The target was a bacterial DUF6985 domain-containing protein, with the sequence: MNKQKINVWGRDFELDVVYDCYEGEEVLSTQREALERFLTMPILISDSKKAVENYCLNRNSDEIGAQSVENIFKYVIPKSLYIQRTADDSRVVALMCAYKFDVDNGIAVVFKNERFDRVGTQNIIL

The starting binder was a 120-residue nanobody (VHH), with the sequence: EVQLVESGGGLVQPGGSLRLSCAASGFTISSAAMAWFRQAPGKEREFVAESRRSGSLRYGASVVGRFTMSRDDSKNTVYLQMNSLRAEDTAVYYCAAQRHTLFTRPTTYWGQGTLVTVSS

Modelled complex:
Amino acid sequence: MNKQKINVWGRDFELDVVYDCYEGEEVLSTQREALERFLTMPILISDSKKAVENYCLNRNSDEIGAQSVENIFKYVIPKSLYIQRTADDSRVVALMCAYKFDVDNGIAVVFKNERFDRVGTQNIIL
Amino acid sequence: EVQLVESGGGLVQPGGSLRLSCAASGFTISSAAMAWFRQAPGKEREFVAESRRSGSLRYGASVVGRFTMSRDDSKNTVYLQMNSLRAEDTAVYYCAAQRHTLFTRPTTYWGQGTLVTVSS
Repeated sequence: MNKQKINVWGRDFELDVVYDCYEGEEVLSTQREALERFLTMPILISDSKKAVENYCLNRNSDEIGAQSVENIFKYVIPKSLYIQRTADDSRVVALMCAYKFDVDNGIAVVFKNERFDRVGTQNIIL
Repeated sequence: EVQLVESGGGLVQPGGSLRLSCAASGFTISSAAMAWFRQAPGKEREFVAESRRSGSLRYGASVVGRFTMSRDDSKNTVYLQMNSLRAEDTAVYYCAAQRHTLFTRPTTYWGQGTLVTVSS
């Protein structure tokens, strides 16, 4: 299983790398490039922390019971990197996370062309 | 048990149109990415179209502008509308699904295929 050791918001994780690819098909060169570039830019993940905290507060402020998130890992646990297959040569990587308040759908943190794009459930990227 | 059943293949003249259907059972298509692939005799399987769970669509370069993929969640079915057909579109067309469980590698399911022949 392909794993990468990645620092996410100040803590190290061993994350699975999952390519969006049908069985019997080939991973695209743009997908391989997407991962390669993403791994050279750890600032992308670190800069996403506030957006993810805001996402949690916007959806679940009552359950959090506070105006700020003191420890993001109380609610959000990174699990994998998903490398999307695209038609337009864009490079799309998502940090897929477990989410305490939505076990079924989790959180996807999406990066496009080496820039933060958006936060949502896994449905925004799969 | 997951099944994908294609239908709607047949013989059509160049310039004609055909609509393929893929009925899914054993899962809800709203939870999967759905795709069409095709394989012509003696050739490798070729990507045709995909509809993601989000509703995003993408097409292979050889069919862009001529083929349109759609979903009908109420019938658990996806469609491929094929217009301006050419001899080069002759192939067995396969429906595929990628089902994800949270954080695991997706599972791919393939249908049996439906033959499309474009001939004058």

Residues are numbered sequentially along each chain, without an antibody numbering scheme. All structures and binding changes described here were predicted computationally, and none was observed experimentally.

The site comprised the target's acidic D20–E25 loop, its Q84–A87 loop, strand residues including K79, Y82 and M96–A98, and the C-terminal stretch Q122–L126. In the starting complex, target Y22 was surrounded by binder A35, F37, E50, A96, Q98, T108 and W110. The binder's CDR2 met the Q84–A87 loop and the C-terminus, while CDR3 reached the strands. Salt bridges joined binder R45 to target E25 and binder R52 to target D20. Each mutation was made in the working design, meaning the best binder so far, and compared with it.

## Trial 1: Q98W

In the Q98W variant, predicted recognition of the target was about equal to that of the working design. In CDR3, glutamine had rested against target Y22 and hydrogen-bonded to the C21 backbone. Tryptophan kept both interactions and also reached target V18, D20 and Y82, while binder L102 replaced F103 against target M96 and C97. The broader contact brought no net gain, and glutamine was retained.

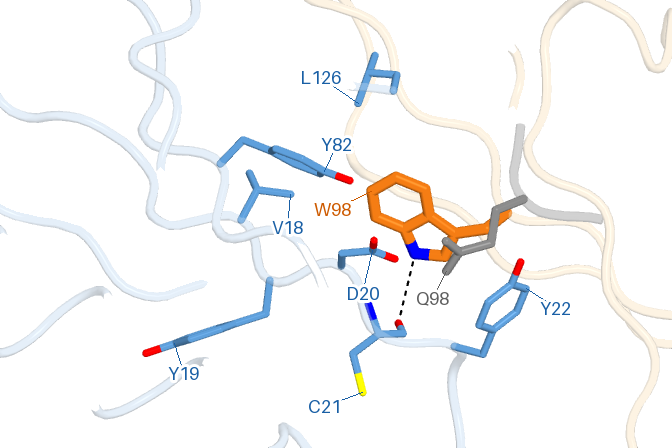
Q98W is shown with the old side chain in gray, the new one in orange and target residues, including V18, D20, C21, Y22 and Y82, in blue. In every panel, a dashed line is a polar contact in that particular model; the description keeps to bonds found in a majority of the models.

## Trial 2: A96I

The predicted affinity of the A96I variant came out far behind that of the working design. The CDR3 alanine had lain against target Y22, whereas isoleucine made no stable target contact. Binder T108 lost its hold on target Y22 and E23, and binder R45 lost its salt bridge. The branched side chain was probably too bulky for the space around the tyrosine.

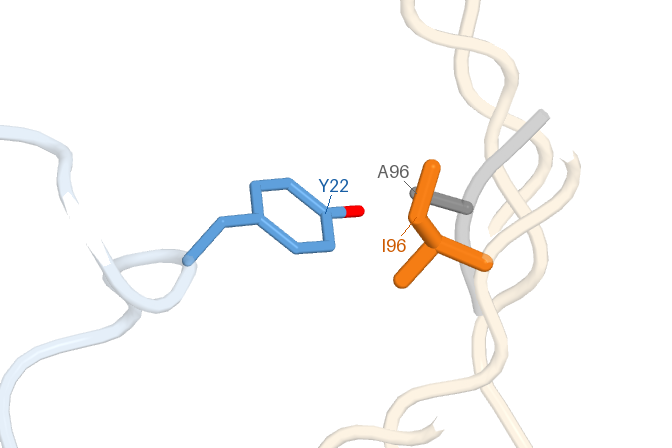
A96I is shown with target Y22.

## Trial 3: R58F

R58F left the modelled stability of the complex essentially unchanged. This CDR2 position exchanged contact with target R85 for contact with A87, and binder H100 gained a hydrogen bond to target Y82. The old and new interactions appeared to be of similar value, and the mutation was not kept.

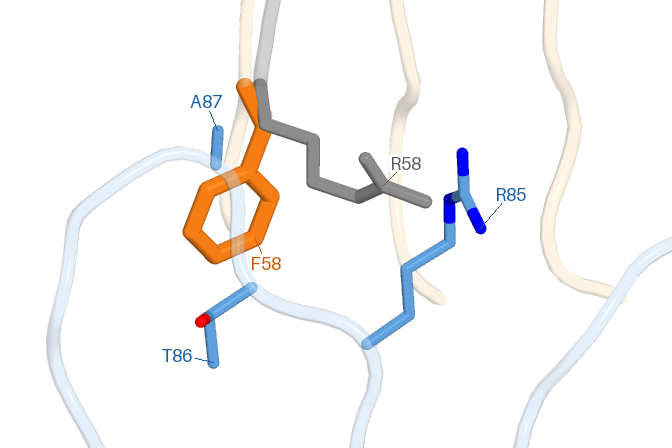
R58F is shown with target R85, T86 and A87.

## Trial 4: E50S

E50S was predicted to be strongly unfavorable for binding. Although the CDR2 glutamate sat near the like charge of target D20, it both packed against target Y22 and hydrogen-bonded to it. Serine only grazed that residue. Binder T108 also lost target Y22 and E23, and the salt bridge to target E25 passed from binder R45 to R58. Holding the tyrosine seemed to matter more than relieving charge repulsion.

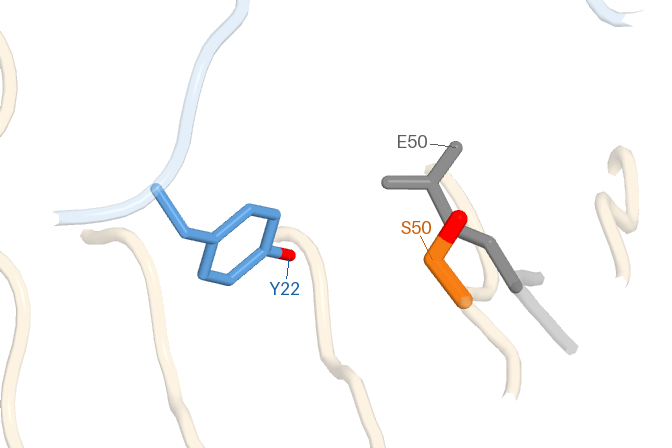
E50S is shown with target Y22.

## Trial 5: R58N

With R58N, computed recognition of the target roughly matched that of the working design. Like phenylalanine, asparagine contacted target A87 in place of R85. Binder F47 picked up target R85, binder H100 hydrogen-bonded to target Y82, and binder E50 no longer lay close to target D20. Loss of the salt bridge from binder R45 may have offset these changes, and the working design stayed as it was.

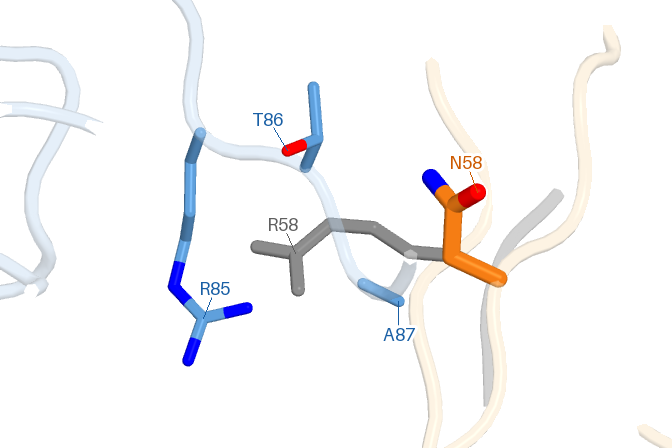
R58N is shown beside target R85, T86 and A87.

## Trial 6: A33Y

Set against the working design, the A33Y variant fell far behind in predicted affinity. The CDR1 alanine had made only glancing contact with target Y22. With tyrosine there, the binder could not be placed reliably on the target, so no new contacts could be assigned. A lack of room for the aromatic ring was one plausible cause.

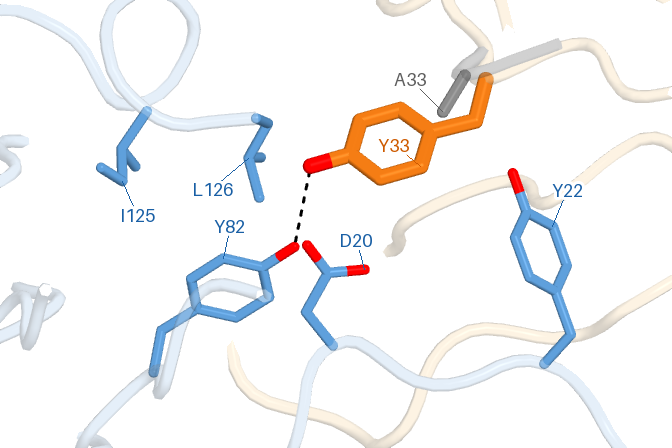
A33Y is shown with target D20, Y22, Y82, I125 and L126.

## Trial 7: R52D

R52D destabilized the modelled complex. The CDR2 arginine had formed a salt bridge with target D20, lain against Q84 and L126, and hydrogen-bonded to the R85 backbone. Aspartate instead contacted target A87 and bonded to its backbone, in a shifted pose. Binder E50 gained a salt bridge to target R85, but binder R53 lost its hydrogen bonds to target N123 and L126. A short acidic side chain apparently could not span the same parts of the site.

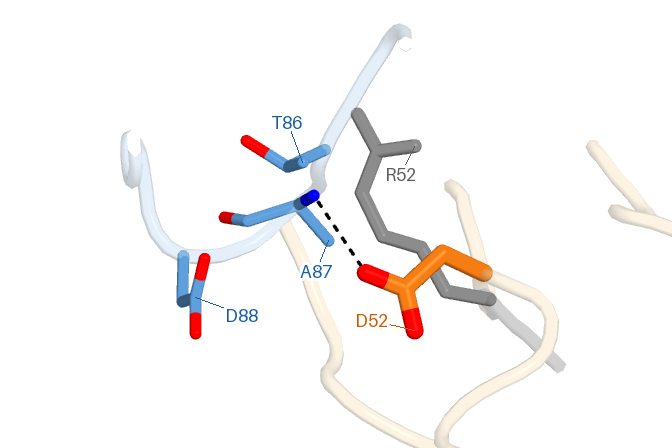
R52D is shown with target T86, A87 and D88, with the old binder superimposed on the new pose.

## Trial 8: A33L

The computed effect of A33L on binding was unfavorable. Leucine made fuller contact with target Y22 than alanine had, and binder F47 also reached that residue. However, binder A96 lost the tyrosine, and the salt bridge between binder R45 and target E25 disappeared. The added bulk may have disturbed how the tyrosine sat among its other partners.

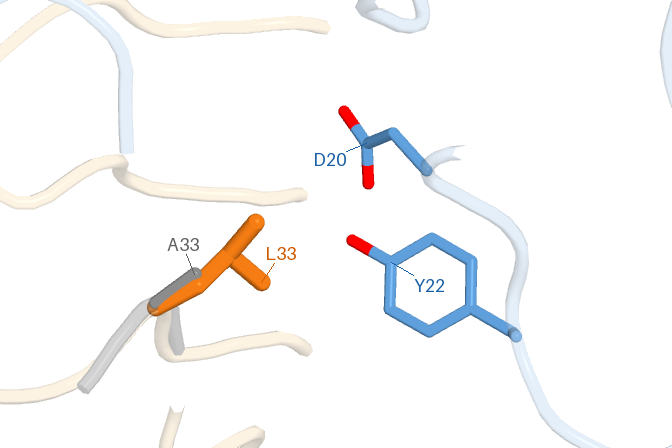
A33L is shown with target D20 and Y22.

## Trial 9: A33G

In the A33G variant, predicted recognition was poorer than in the working design. Glycine gave up alanine's marginal contact with target Y22. Binder F103 gained target Q122, but target L126 lost its packing with binder R52 and its backbone hydrogen bond with binder R53. Together with the larger substitutions, this suggested that a methyl group supported the local structure without crowding it.

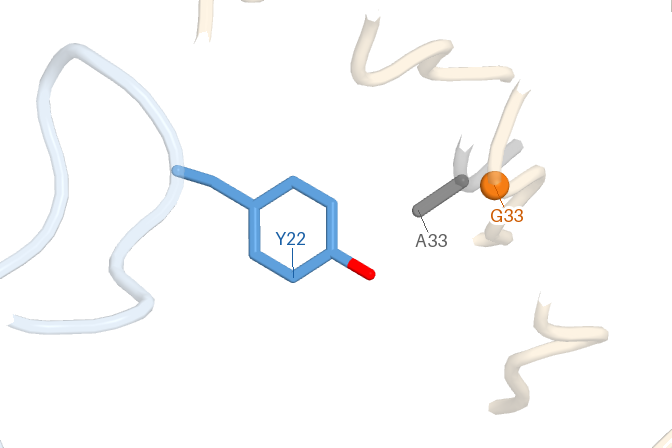
A33G is shown with target Y22.

## Trial 10: R58L

The predicted affinity of the R58L variant came out ahead of the working design. Whereas arginine had lain against target R85, leucine covered T86 and A87. Target R85 was taken up by binder F47 and by a salt bridge from binder E50, and binder S54 gained a backbone hydrogen bond to target L126. Binder R52 lost its salt bridge to target D20 and its contact with L126.

Phenylalanine and asparagine had also removed the positive charge, so the gain more likely reflected leucine's fit against the loop. R58L was carried forward.

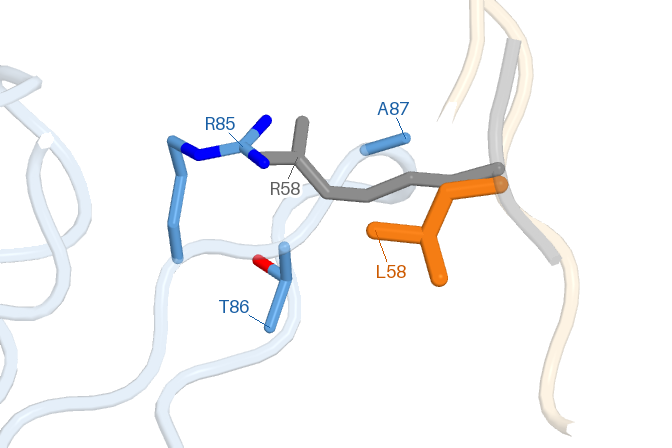
R58L is shown beside target R85, T86 and A87.

## Trial 11: F103Y

F103Y left the predicted stability of the complex about the same. The CDR3 phenylalanine had rested on target K79, M96, C97 and A98. Tyrosine preserved these contacts, added target Q122 and hydrogen-bonded to the C97 and A98 backbone. The new bonds may only have repaid the cost of removing water from the hydroxyl, and phenylalanine was retained.

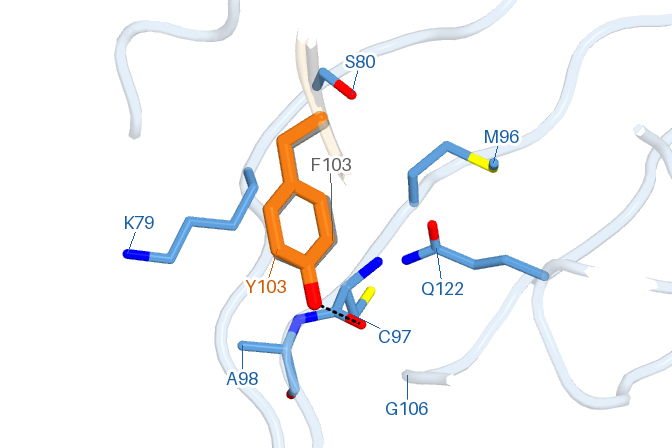
F103Y is shown with target residues including K79, M96, C97, A98 and Q122.

## Trial 12: R53I

R53I was predicted to be favorable for binding. At this CDR2 position, isoleucine replaced arginine's hydrogen bond to target N123 with packing, while keeping both the contact and the backbone hydrogen bond with target L126. Binder R52 regained target L126, and binder H100 settled against target Y82. A compact hydrophobic side chain appeared to suit the target's C-terminus better than a long, flexible one. R53I joined R58L in the working design.

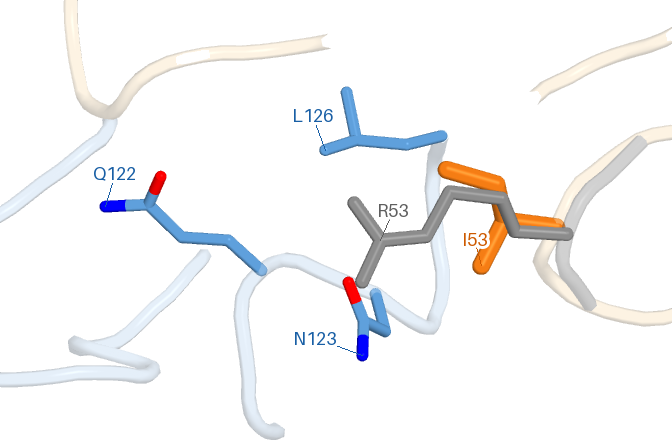
R53I is shown with target Q122, N123 and L126.

## Trial 13: A35W

In the A35W variant, modelled recognition was far poorer than in the working design. The CDR1 alanine had directly contacted target Y22, and its replacement by tryptophan left no trustworthy binding arrangement. The indole probably occupied space that the target tyrosine needed.

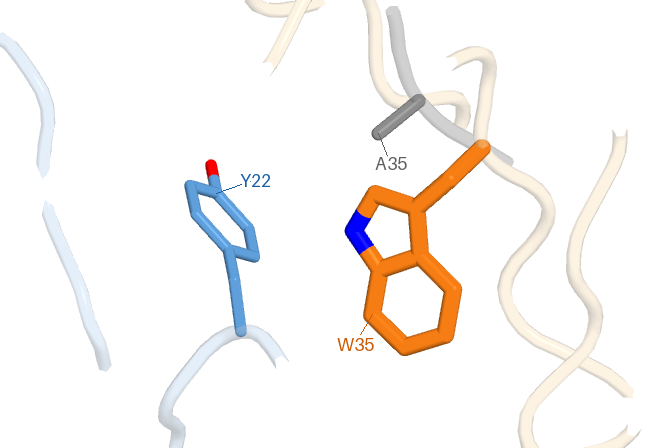
A35W is shown with target Y22.

## Trial 14: A96S

The computed affinity of the A96S variant trailed that of the working design. Serine lay against target Y22 as alanine had, and nothing changed elsewhere, so the contacts did not explain the result. A hydroxyl may have been costly to bury beside the ring.

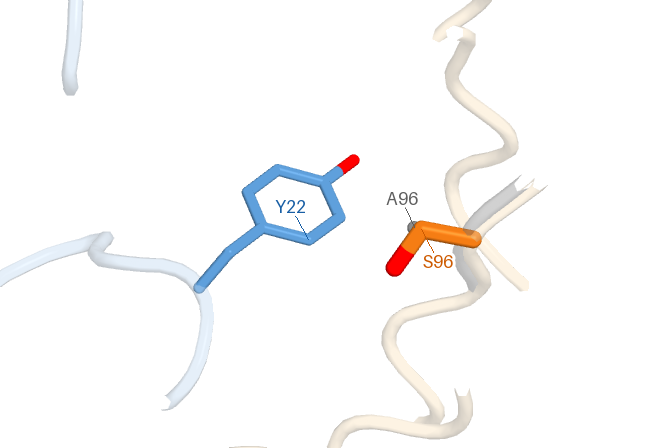
A96S is shown beside target Y22.

## Trial 15: Y59F

Y59F had no clear effect on the modelled stability of the complex and was not adopted. Both residues at this CDR2 position only brushed target A87, which suggested that the hydroxyl contributed little to the interface.

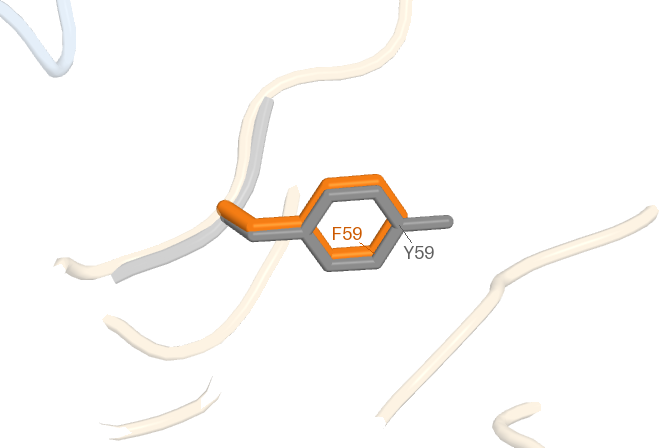
Y59F is shown with no target residue close enough to be drawn.

## Trial 16: Q98Y

The predicted effect of Q98Y on binding was unfavorable. In the working design, glutamine now hydrogen-bonded to target D20 and contacted Y22. Tyrosine bonded instead to the backbone of target Y19 and lay along D20, C21 and Y22. Binder L102 took over target M96 and C97 from binder F103, which also lost target Q122. Size alone was an unlikely cause, since tryptophan had been tolerated in the starting design, but the lost bond to target D20 and the rearranged CDR3 contacts may have contributed.

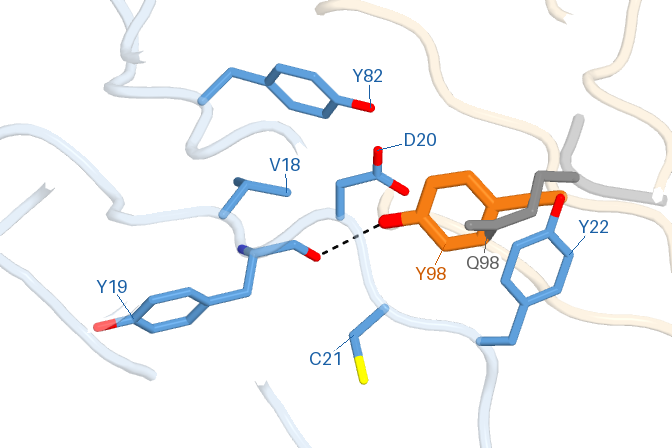
Q98Y is shown with target V18, Y19, D20, C21, Y22 and Y82.

## Trial 17: E50S

When E50S was made in the design carrying R53I and R58L, predicted recognition was far poorer than without it. Serine again lost glutamate's hydrogen bond and close packing with target Y22, and binder A96 lost that residue too. Binder R52 regained its salt bridge to target D20, and binder R45 switched from target E25 to E23. These charge pairs apparently could not make up for a looser hold on the tyrosine.

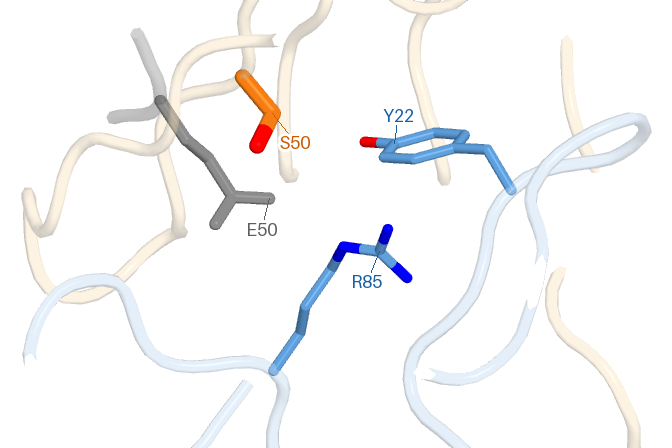
E50S is shown with target Y22 and R85.

## Trial 18: F103Y

The expected affinity of the F103Y variant, now with R53I present, came out about even with the working design. Phenylalanine already contacted target K79, M96, C97, A98 and Q122. Tyrosine kept these contacts and again added hydrogen bonds to the target backbone at C97 and A98, without evident benefit. It was not kept.

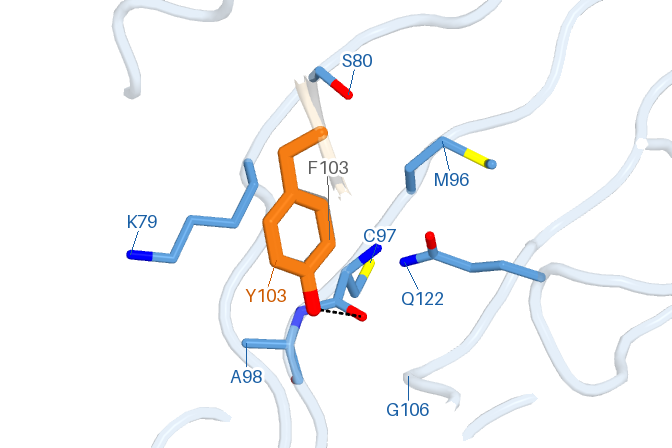
F103Y is shown beside target residues including K79, M96, C97, A98 and Q122.

## Final design and preferences of the site

The best design overall carried R53I and R58L and was predicted to bind far better than the starting nanobody.

Its sequence was: EVQLVESGGGLVQPGGSLRLSCAASGFTISSAAMAWFRQAPGKEREFVAESRISGSLLYGASVVGRFTMSRDDSKNTVYLQMNSLRAEDTAVYYCAAQRHTLFTRPTTYWGQGTLVTVSS

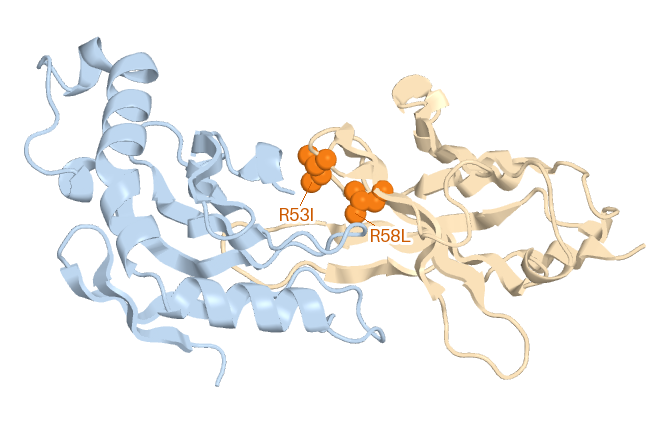
The whole final complex is shown with the target in pale blue, the binder in pale orange and the mutated side chains, I53 and L58, as orange spheres.

The predictions favored a close-fitting pocket for target Y22. This meant alanine at binder positions 33, 35 and 96, and a hydrogen-bonding glutamate at position 50 despite the nearby target D20. Binder F37, T108 and W110 also lined the pocket but were not varied. At binder position 98, neither aromatic replacement improved on glutamine.

The predicted gains came from aliphatic side chains in CDR2, with isoleucine at 53 against target N123 and L126, and leucine at 58 against target T86 and A87. Backbone hydrogen bonds from binder positions 53 and 54 also held target L126. Arginine was preferred to aspartate at binder position 52, although its salt bridge was absent from the final design. At binder position 103, either phenylalanine or tyrosine served to cover the target strands.

The predictions argued against enlarging any of the three alanines, placing glycine at 33 or tyrosine at 98, using serine at 50 or 96, and reversing the charge at 52. Overall, they favored a binder that left the pocket for target Y22 intact and added well-fitted hydrophobic contact through CDR2.